# Antibody Fv designs against a Bradyrhizobium DUF6894 family protein

Target, a DUF6894 family protein from Bradyrhizobium: MEHAARLGILELMPKYFFHVHSAKPSHDEVGEDLPDDETAWRAATRLVGEVMRDINGKFRPGQDWSLEVTNEARKPIYFITIGSRKLA

Starting Fv, numbered sequentially along each chain: VH: EVQLVESGGGLVQPKGSLKLSCAASGFIIGRYYMNWVRQAPGKGLEWVARISTDLSLGATYYADSVKDRFTISRDDSQSMLYLQMNNLKTEDTAMYYCVRLSRLFAGGQFYRYFAYWGQGTLVTVSA VL: DIQMTQSTSSLSASLGDRVTISCRASQDISGRVNWYQQKPDGTVKVLIYYADNLQSGVPSRFSGSGSGTDYSLTISNLEQEDIATYFCQQTKERPPTFGGGTKLEIK

Here is the predicted structure of the unmutated complex.
Amino acid sequence: MEHAARLGILELMPKYFFHVHSAKPSHDEVGEDLPDDETAWRAATRLVGEVMRDINGKFRPGQDWSLEVTNEARKPIYFITIGSRKLA
Amino acid sequence: EVQLVESGGGLVQPKGSLKLSCAASGFIIGRYYMNWVRQAPGKGLEWVARISTDLSLGATYYADSVKDRFTISRDDSQSMLYLQMNNLKTEDTAMYYCVRLSRLFAGGQFYRYFAYWGQGTLVTVSA
Amino acid sequence: DIQMTQSTSSLSASLGDRVTISCRASQDISGRVNWYQQKPDGTVKVLIYYADNLQSGVPSRFSGSGSGTDYSLTISNLEQEDIATYFCQQTKERPPTFGGGTKLEIK
């Protein structure tokens, strides 16, 4: 794994994409430059926290969603699924 | 509340150097893309530099006009953003803003925009 | 790089007017345009993100529209506090680039 700060464009770092799947799917066209798949996993878990904060109850119990991470070849490498239910 | 406070501006001669600082509070600085944006007198806004998150190993990006002369850096423990400016030119005269790129999830998608701006610090490069 | 053009650098209007500020991109930016307000004291805040989404806390008299290469910011019922310079900014690709700004003045 290469840990180097670089001046200019980061063309050597792989790009990862973070897609949200819900009733209305969202496709990430911007992506993030991250050094490897393990770091992309950590970024995914951080992003799930941000999504949960921003949802702030707008997804109701029973409305499942997931976060999908794809690499530069657009190949899925991780999924995080969030489910919820109202019980009483 | 998010706050950004720039300092270190001043008068400097061409080919001189200056280091700008931005004190960040109310958030973890390494979790966001941090930027410098400048505005020359009577002109519009120009993006200057960006440092990525801790997960991106603090990778840096520069506008062509400042590449190889300016260095953006960050001290996560002190919550500080810096801009080291070397070999300054008169066209570098500007108000320099510290700016946080924010990411919002809404309506099923992500939005990225410059949500938080400091008050600016003035750099004047004059012979 | 994507060039952002605000062809009107200065605009005068009366209180209560509807004002439209235009911005054109050198290529399709698919709605990835943000609008910022710079007050006379130099403070800057975001008004509209991604063409037509109103930032929290911004008065509803501000709205954004457009598609492709052509975008606009509209201020209905102009108020004294709206005296400012307005910038569009594309976020479609790096580097982020801004329009030259439109300074809004009261007649």

All structures and effects on binding were computed predictions, not measurements.

## 1. Light-chain V33L

Light-chain V33L was predicted to boost binding, and this mutant became the reference. Neither valine nor leucine made steady contact with the target, so the contacts did not explain the gain.

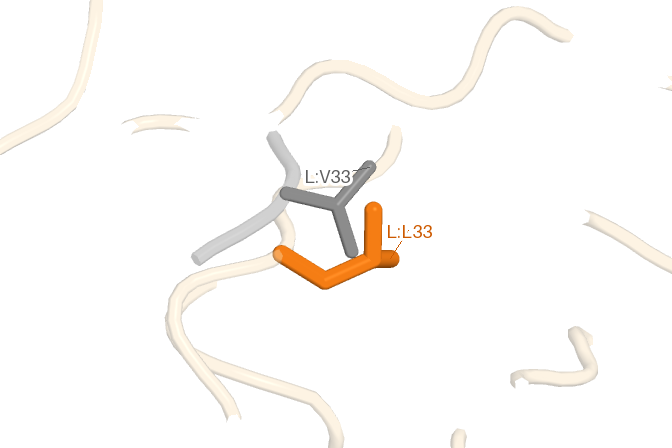
Light-chain V33L, with no target residue close enough to draw; close-ups show old side chains in gray, new ones in orange and target residues in blue. Throughout, dashed lines are the polar contacts of just the one model drawn; the text follows the consensus of the predictions, so the two can differ.

## 2. Heavy-chain Y33A, S56T, R103F and L104E

These edits were predicted to diminish binding sharply, leaving no reliable pose. Heavy-chain R103 had formed salt bridges with target E32 and E50, which phenylalanine cannot do, and heavy-chain L104E added an acid near target D54. Either could have contributed.

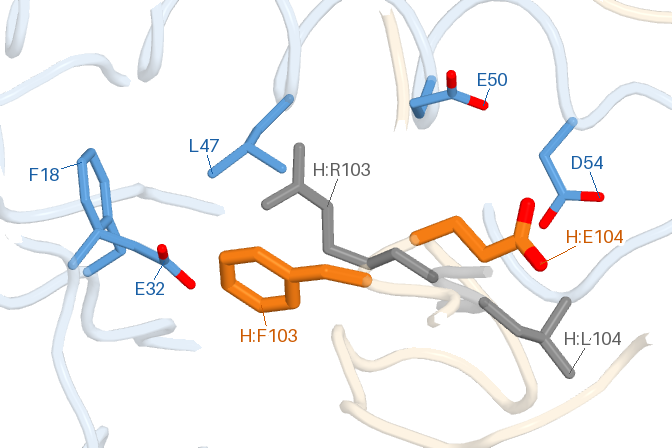
Heavy-chain R103F and L104E with target F18, E32, L47, E50 and D54.

## 3. Heavy-chain D54E

Heavy-chain D54E was predicted to diminish binding severely. The aspartate had formed a salt bridge with target R46 on a helix, whereas the mutant could not be placed confidently. Glutamate kept the charge, suggesting that its extra length fitted poorly.

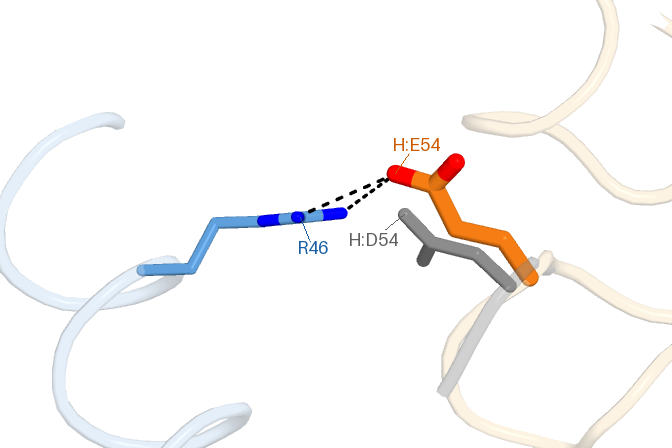
Heavy-chain D54E with target R46.

## 4. Heavy-chain R31D, F105L, G107E and R112L

Predicted binding fell steeply with this set, and no dependable pose emerged. Heavy-chain F105 in CDR-H3 had packed against target V20, V51, D54 and I55, a largely hydrophobic patch that leucine might fill less well. Any benefit from reversing the charge of heavy-chain R31 beside target R46 could not be separated out.

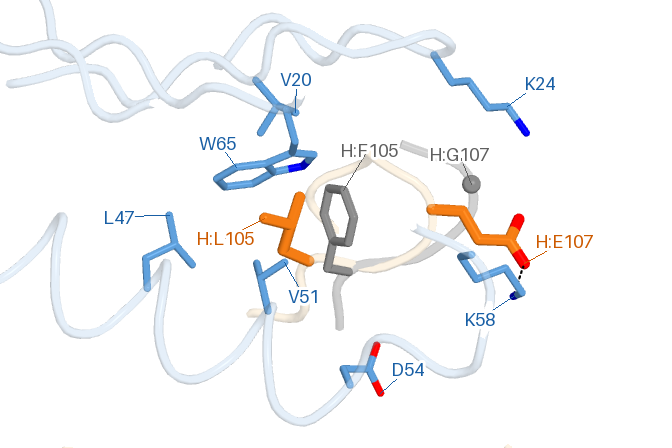
Heavy-chain F105L and G107E with target V20, K24, L47, V51 and D54.

## 5. Heavy-chain Y32M, Y33S and S56K

This mutant was predicted to diminish binding greatly, and its placement was uncertain. Heavy-chain S56 had hydrogen-bonded to the backbone of target D33, a close approach that a long lysine might not reproduce. The two heavy-chain tyrosines had made little or no target contact, but their loss might have reshaped CDR-H1.

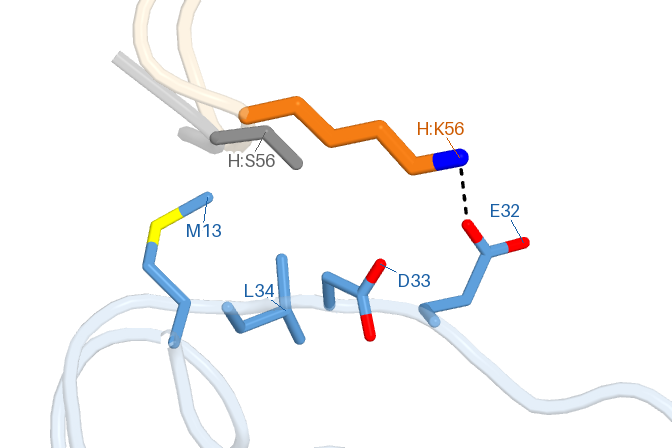
Heavy-chain S56K with target M13, E32, D33 and L34.

## 6. Heavy-chain T53N

Heavy-chain T53N left predicted binding essentially unchanged and was not kept. Threonine had made no steady target contact, and asparagine only grazed target E32 and R46.

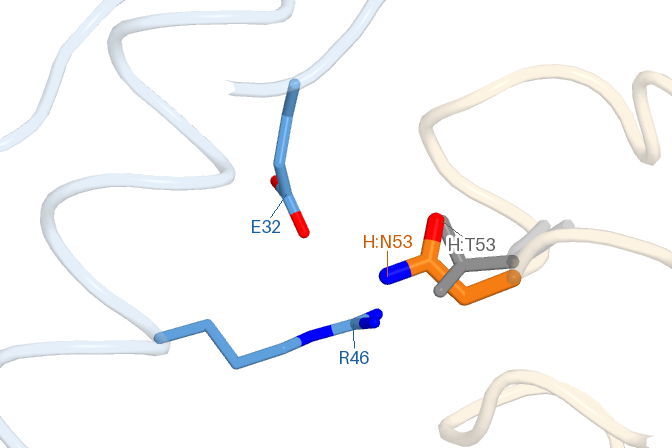
Heavy-chain T53N with target E32 and R46.

## 7. Light-chain R32M

Light-chain R32M was predicted to diminish binding. Arginine had brushed target E29, while methionine made no steady contact. A weak electrostatic attraction may have been lost.

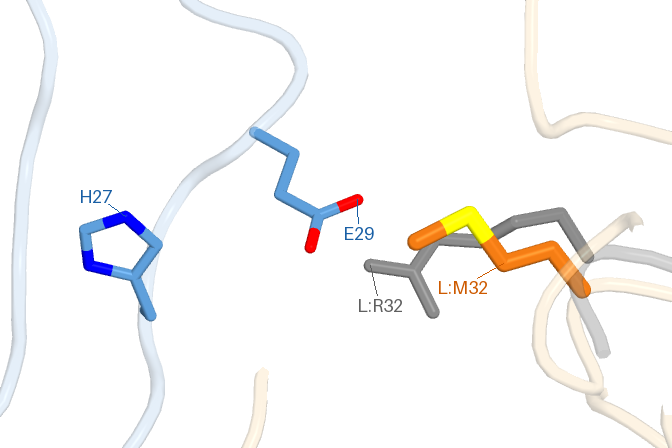
Light-chain R32M with target H27 and E29.

## 8. Heavy-chain S102N, L104R and Q109N with light-chain P96V

Together, these edits were predicted to boost binding, and all were carried into the new reference. Heavy-chain position 104 went from grazing target D54 to sitting near the like-charged target R53. Heavy-chain position 109 still brushed target S26, and the other two sites remained without steady contact. The pose shifted, and heavy-chain Y61 stopped packing against target L10. None of this accounted for the gain.

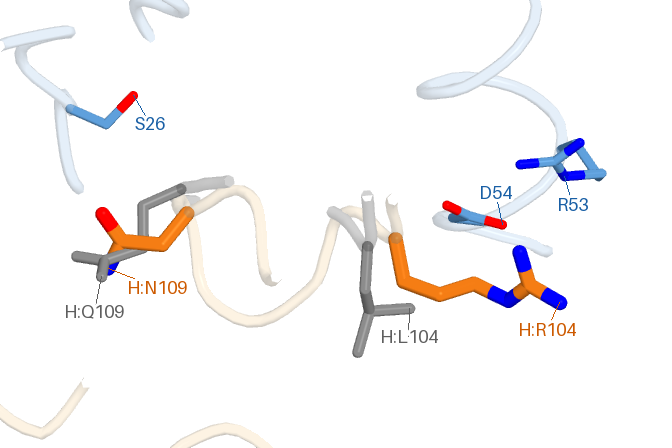
Heavy-chain L104R and Q109N with target S26, R53 and D54.

## 9. Heavy-chain D54E, L55I and N109Q with light-chain T91N

A large drop in binding was predicted for this mutant. In its shifted pose, heavy-chain E54 only grazed target K24, and the salt bridge to target R46 was gone. Heavy-chain L55 had lain against target T39, R42, A43 and R46, whereas isoleucine met target V20 and V51. CDR-H2 had thus left its helical site, consistent with the earlier sensitivity to heavy-chain D54E.

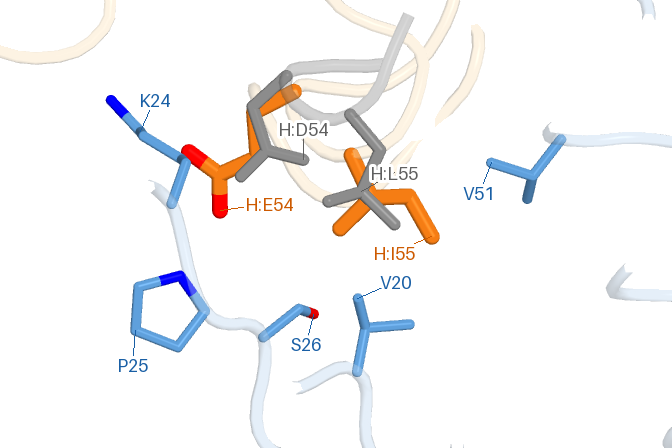
Heavy-chain L55I and D54E with target V20, K24 and V51, the old binder overlaid on the new pose.

## 10. Heavy-chain Y33N, S56V, F105W and F110W

This combination was predicted to diminish binding. The Fv adopted a different pose, without the hydrogen bonds from heavy-chain Y33 to target E32 and from heavy-chain S56 to the target D33 backbone. Both phenylalanines had contacted target V20 and V51; the tryptophans instead gathered around target E32, A43 and R46. The larger rings may not have fitted the original patch, and their extensive new contacts did not compensate.

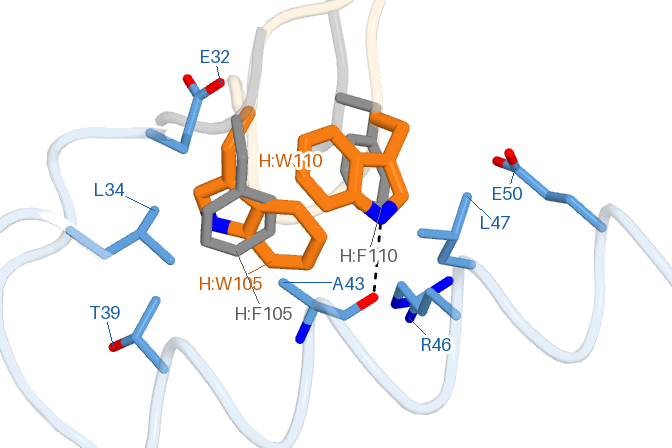
Heavy-chain F105W and F110W with target E32, A43, R46 and L47, the old binder overlaid on the new pose.

## 11. Heavy-chain R31K

Heavy-chain R31K was predicted to diminish binding sharply and yielded no trustworthy pose. The arginine had packed against target R46 despite their shared charge. Flat guanidinium groups can stack, so lysine may have kept the repulsion while losing the packing.

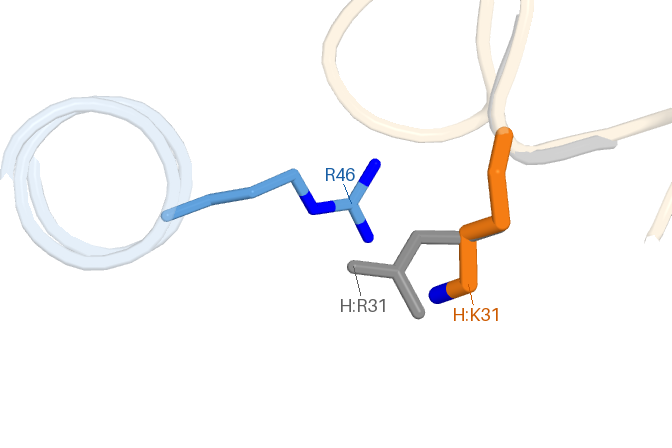
Heavy-chain R31K with target R46, the mutant overlaid on the earlier pose.

## 12. Heavy-chain D54Q, R103Y, R104F and F105H

These edits were predicted to diminish binding severely, with no well-defined pose. They removed the charges that had paired heavy-chain D54 with target R46 and heavy-chain R103 with target E32 and E50. They also put a more polar ring in place of heavy-chain F105. The individual costs were not resolved.

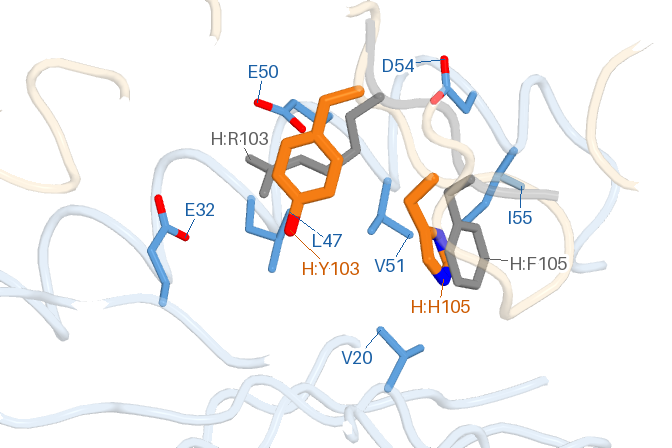
Heavy-chain F105H and R103Y with target V20, E32, E50 and V51, the mutant overlaid on the earlier pose.

## 13. Heavy-chain A59L and L101A with light-chain T91M

This mutant was predicted to boost binding and became the reference. Heavy-chain A59 had only skimmed target L7 and M13, whereas leucine packed against target L10 and D33. The other two sites made no steady contact before or after.

As the pose shifted, target E32 lost its salt bridge with heavy-chain R103 but gained one with heavy-chain R112, along with a hydrogen bond from heavy-chain S56 and packing from heavy-chain Y33. The leucine's longer hydrophobic reach plausibly helped, although it was not tested alone.

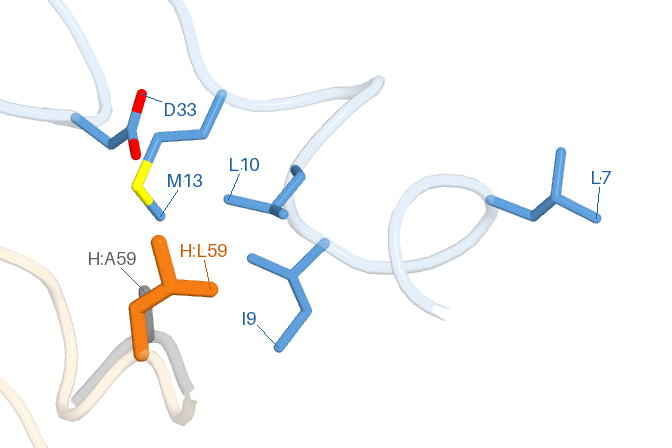
Heavy-chain A59L with target L7, L10, M13 and D33.

## 14. Heavy-chain L59A, A101L, R104K and N109Q

Binding was predicted to diminish with these edits, which partly reversed earlier ones. Heavy-chain position 59 gave up its packing against target L10 and D33 and merely brushed target M13. The pose shifted, and heavy-chain Y33 and S56 lost their hydrogen bonds to target E32. New contacts with target E2, including a salt bridge from heavy-chain R50, did not offset the losses. This supported a role for heavy-chain L59 without isolating it.

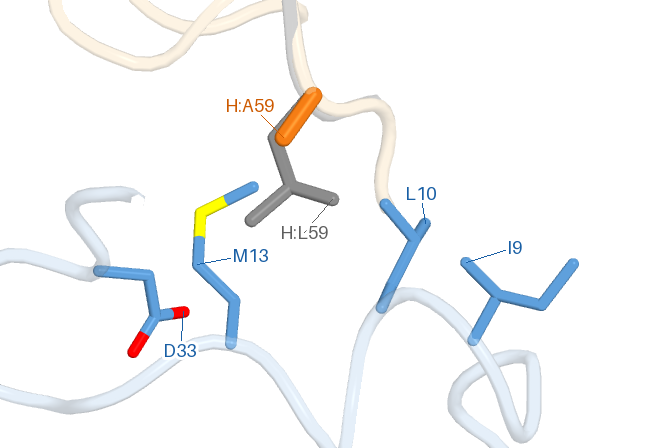
Heavy-chain L59A with target I9, L10, M13 and D33.

## 15. Light-chain K92F

Light-chain K92F was predicted to diminish binding greatly, leaving the pose unresolved. The lysine in CDR-L3 had only grazed target V30, too slight a contact to explain the loss.

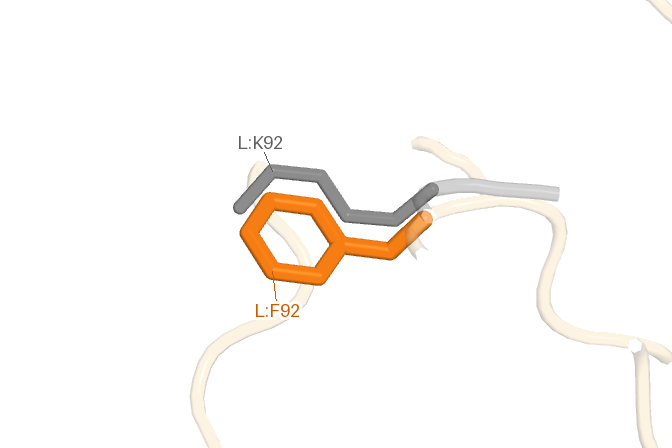
Light-chain K92F, with no target residue close enough to draw.

## 16. Heavy-chain D54E and A115G with light-chain K92F

Predicted binding dropped steeply for this mutant, which had no reliable placement. Heavy-chain D54E altered the salt-bridge partner of target R46, and both it and light-chain K92F had been damaging alone. Heavy-chain A115 had made no steady target contact, and glycine there provided no rescue.

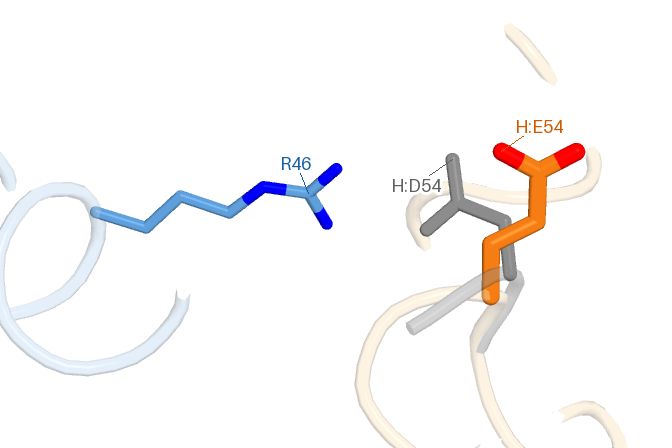
Heavy-chain D54E with target R46, the mutant overlaid on the earlier pose.

## 17. Heavy-chain D54E with light-chain R32H and K92F

This set was predicted to diminish binding severely and gave no dependable pose. Heavy-chain D54E and light-chain K92F were probably sufficient to cause the loss. Light-chain R32 had no steady target contact in this reference, and the effect of histidine remained unknown.

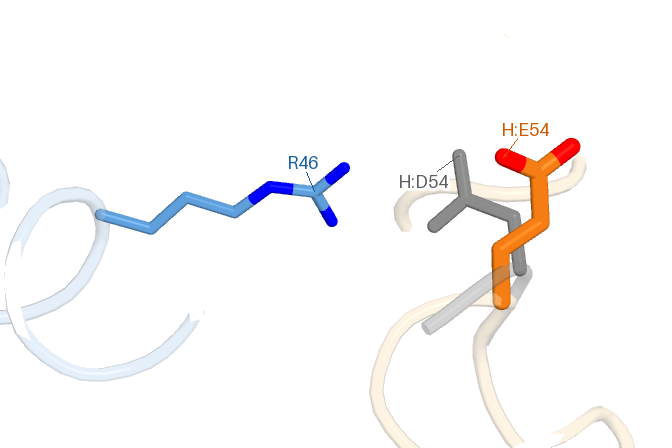
Heavy-chain D54E with target R46, the mutant overlaid on the earlier pose.

## 18. Heavy-chain L57W, F105M and N109S with light-chain P95K

A large loss of binding was predicted, and the Fv could not be positioned with confidence. Heavy-chain L57 had packed against target M13 and P35, where tryptophan may have been too bulky. Heavy-chain F105M replaced the rigid ring on target V20, V51 and I55 with a flexible chain. Neither edit was isolated.

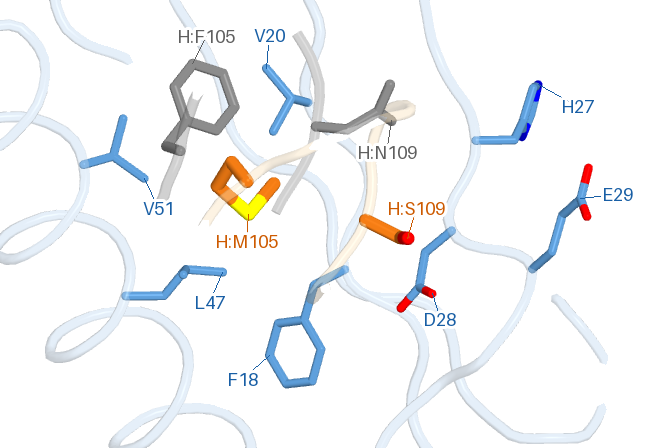
Heavy-chain F105M and N109S with target F18, V20, L47 and V51.

## Final design and target preferences

The best design was mutant 13: VH: EVQLVESGGGLVQPKGSLKLSCAASGFIIGRYYMNWVRQAPGKGLEWVARISTDLSLGLTYYADSVKDRFTISRDDSQSMLYLQMNNLKTEDTAMYYCVRANRRFAGGNFYRYFAYWGQGTLVTVSA VL: DIQMTQSTSSLSASLGDRVTISCRASQDISGRLNWYQQKPDGTVKVLIYYADNLQSGVPSRFSGSGSGTDYSLTISNLEQEDIATYFCQQMKERPVTFGGGTKLEIK

It carried heavy-chain A59L, L101A, S102N, L104R and Q109N, and light-chain V33L, T91M and P96V. It was predicted to bind far better than the starting Fv, with moderate confidence in the interface.

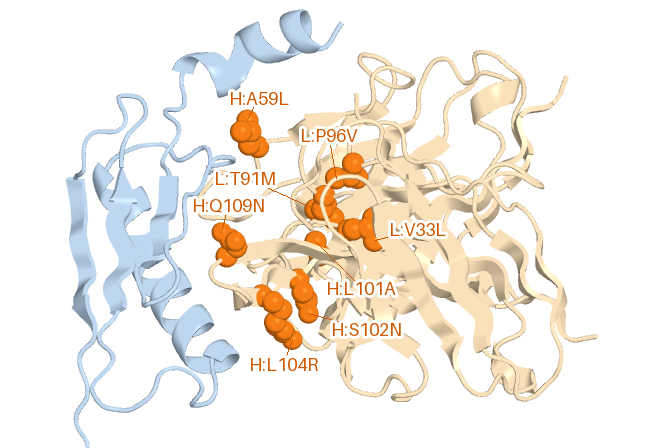
The final complex, with the target in pale blue, the binder in pale orange and side chains that differ from the start as orange spheres.

The predictions favored an interface carried by the heavy chain. Around target R46, they favored a short acid at heavy-chain 54, arginine at heavy-chain 31 and leucine at heavy-chain 55. The hydrophobic patch of target V20, L47, V51 and I55 suited phenylalanines at heavy-chain 105 and 110, while leucines at heavy-chain 57 and 59 covered target M13, P35 and L10. Target E50 and E32 paired with heavy-chain R103 and R112, and heavy-chain Y33, S56 and Y61 supplied hydrogen bonds to target E32 and D33. Most of these preferences rested on modelled contacts and combined edits.

The clearest edits to avoid were heavy-chain D54E and R31K and light-chain K92F and R32M, each predicted to diminish binding alone. Every mutant that replaced heavy-chain S56, R103 or F105 also fared worse, though always alongside other edits. Overall, the predictions favored preserving side-chain shape as well as charge at the core, and editing around it.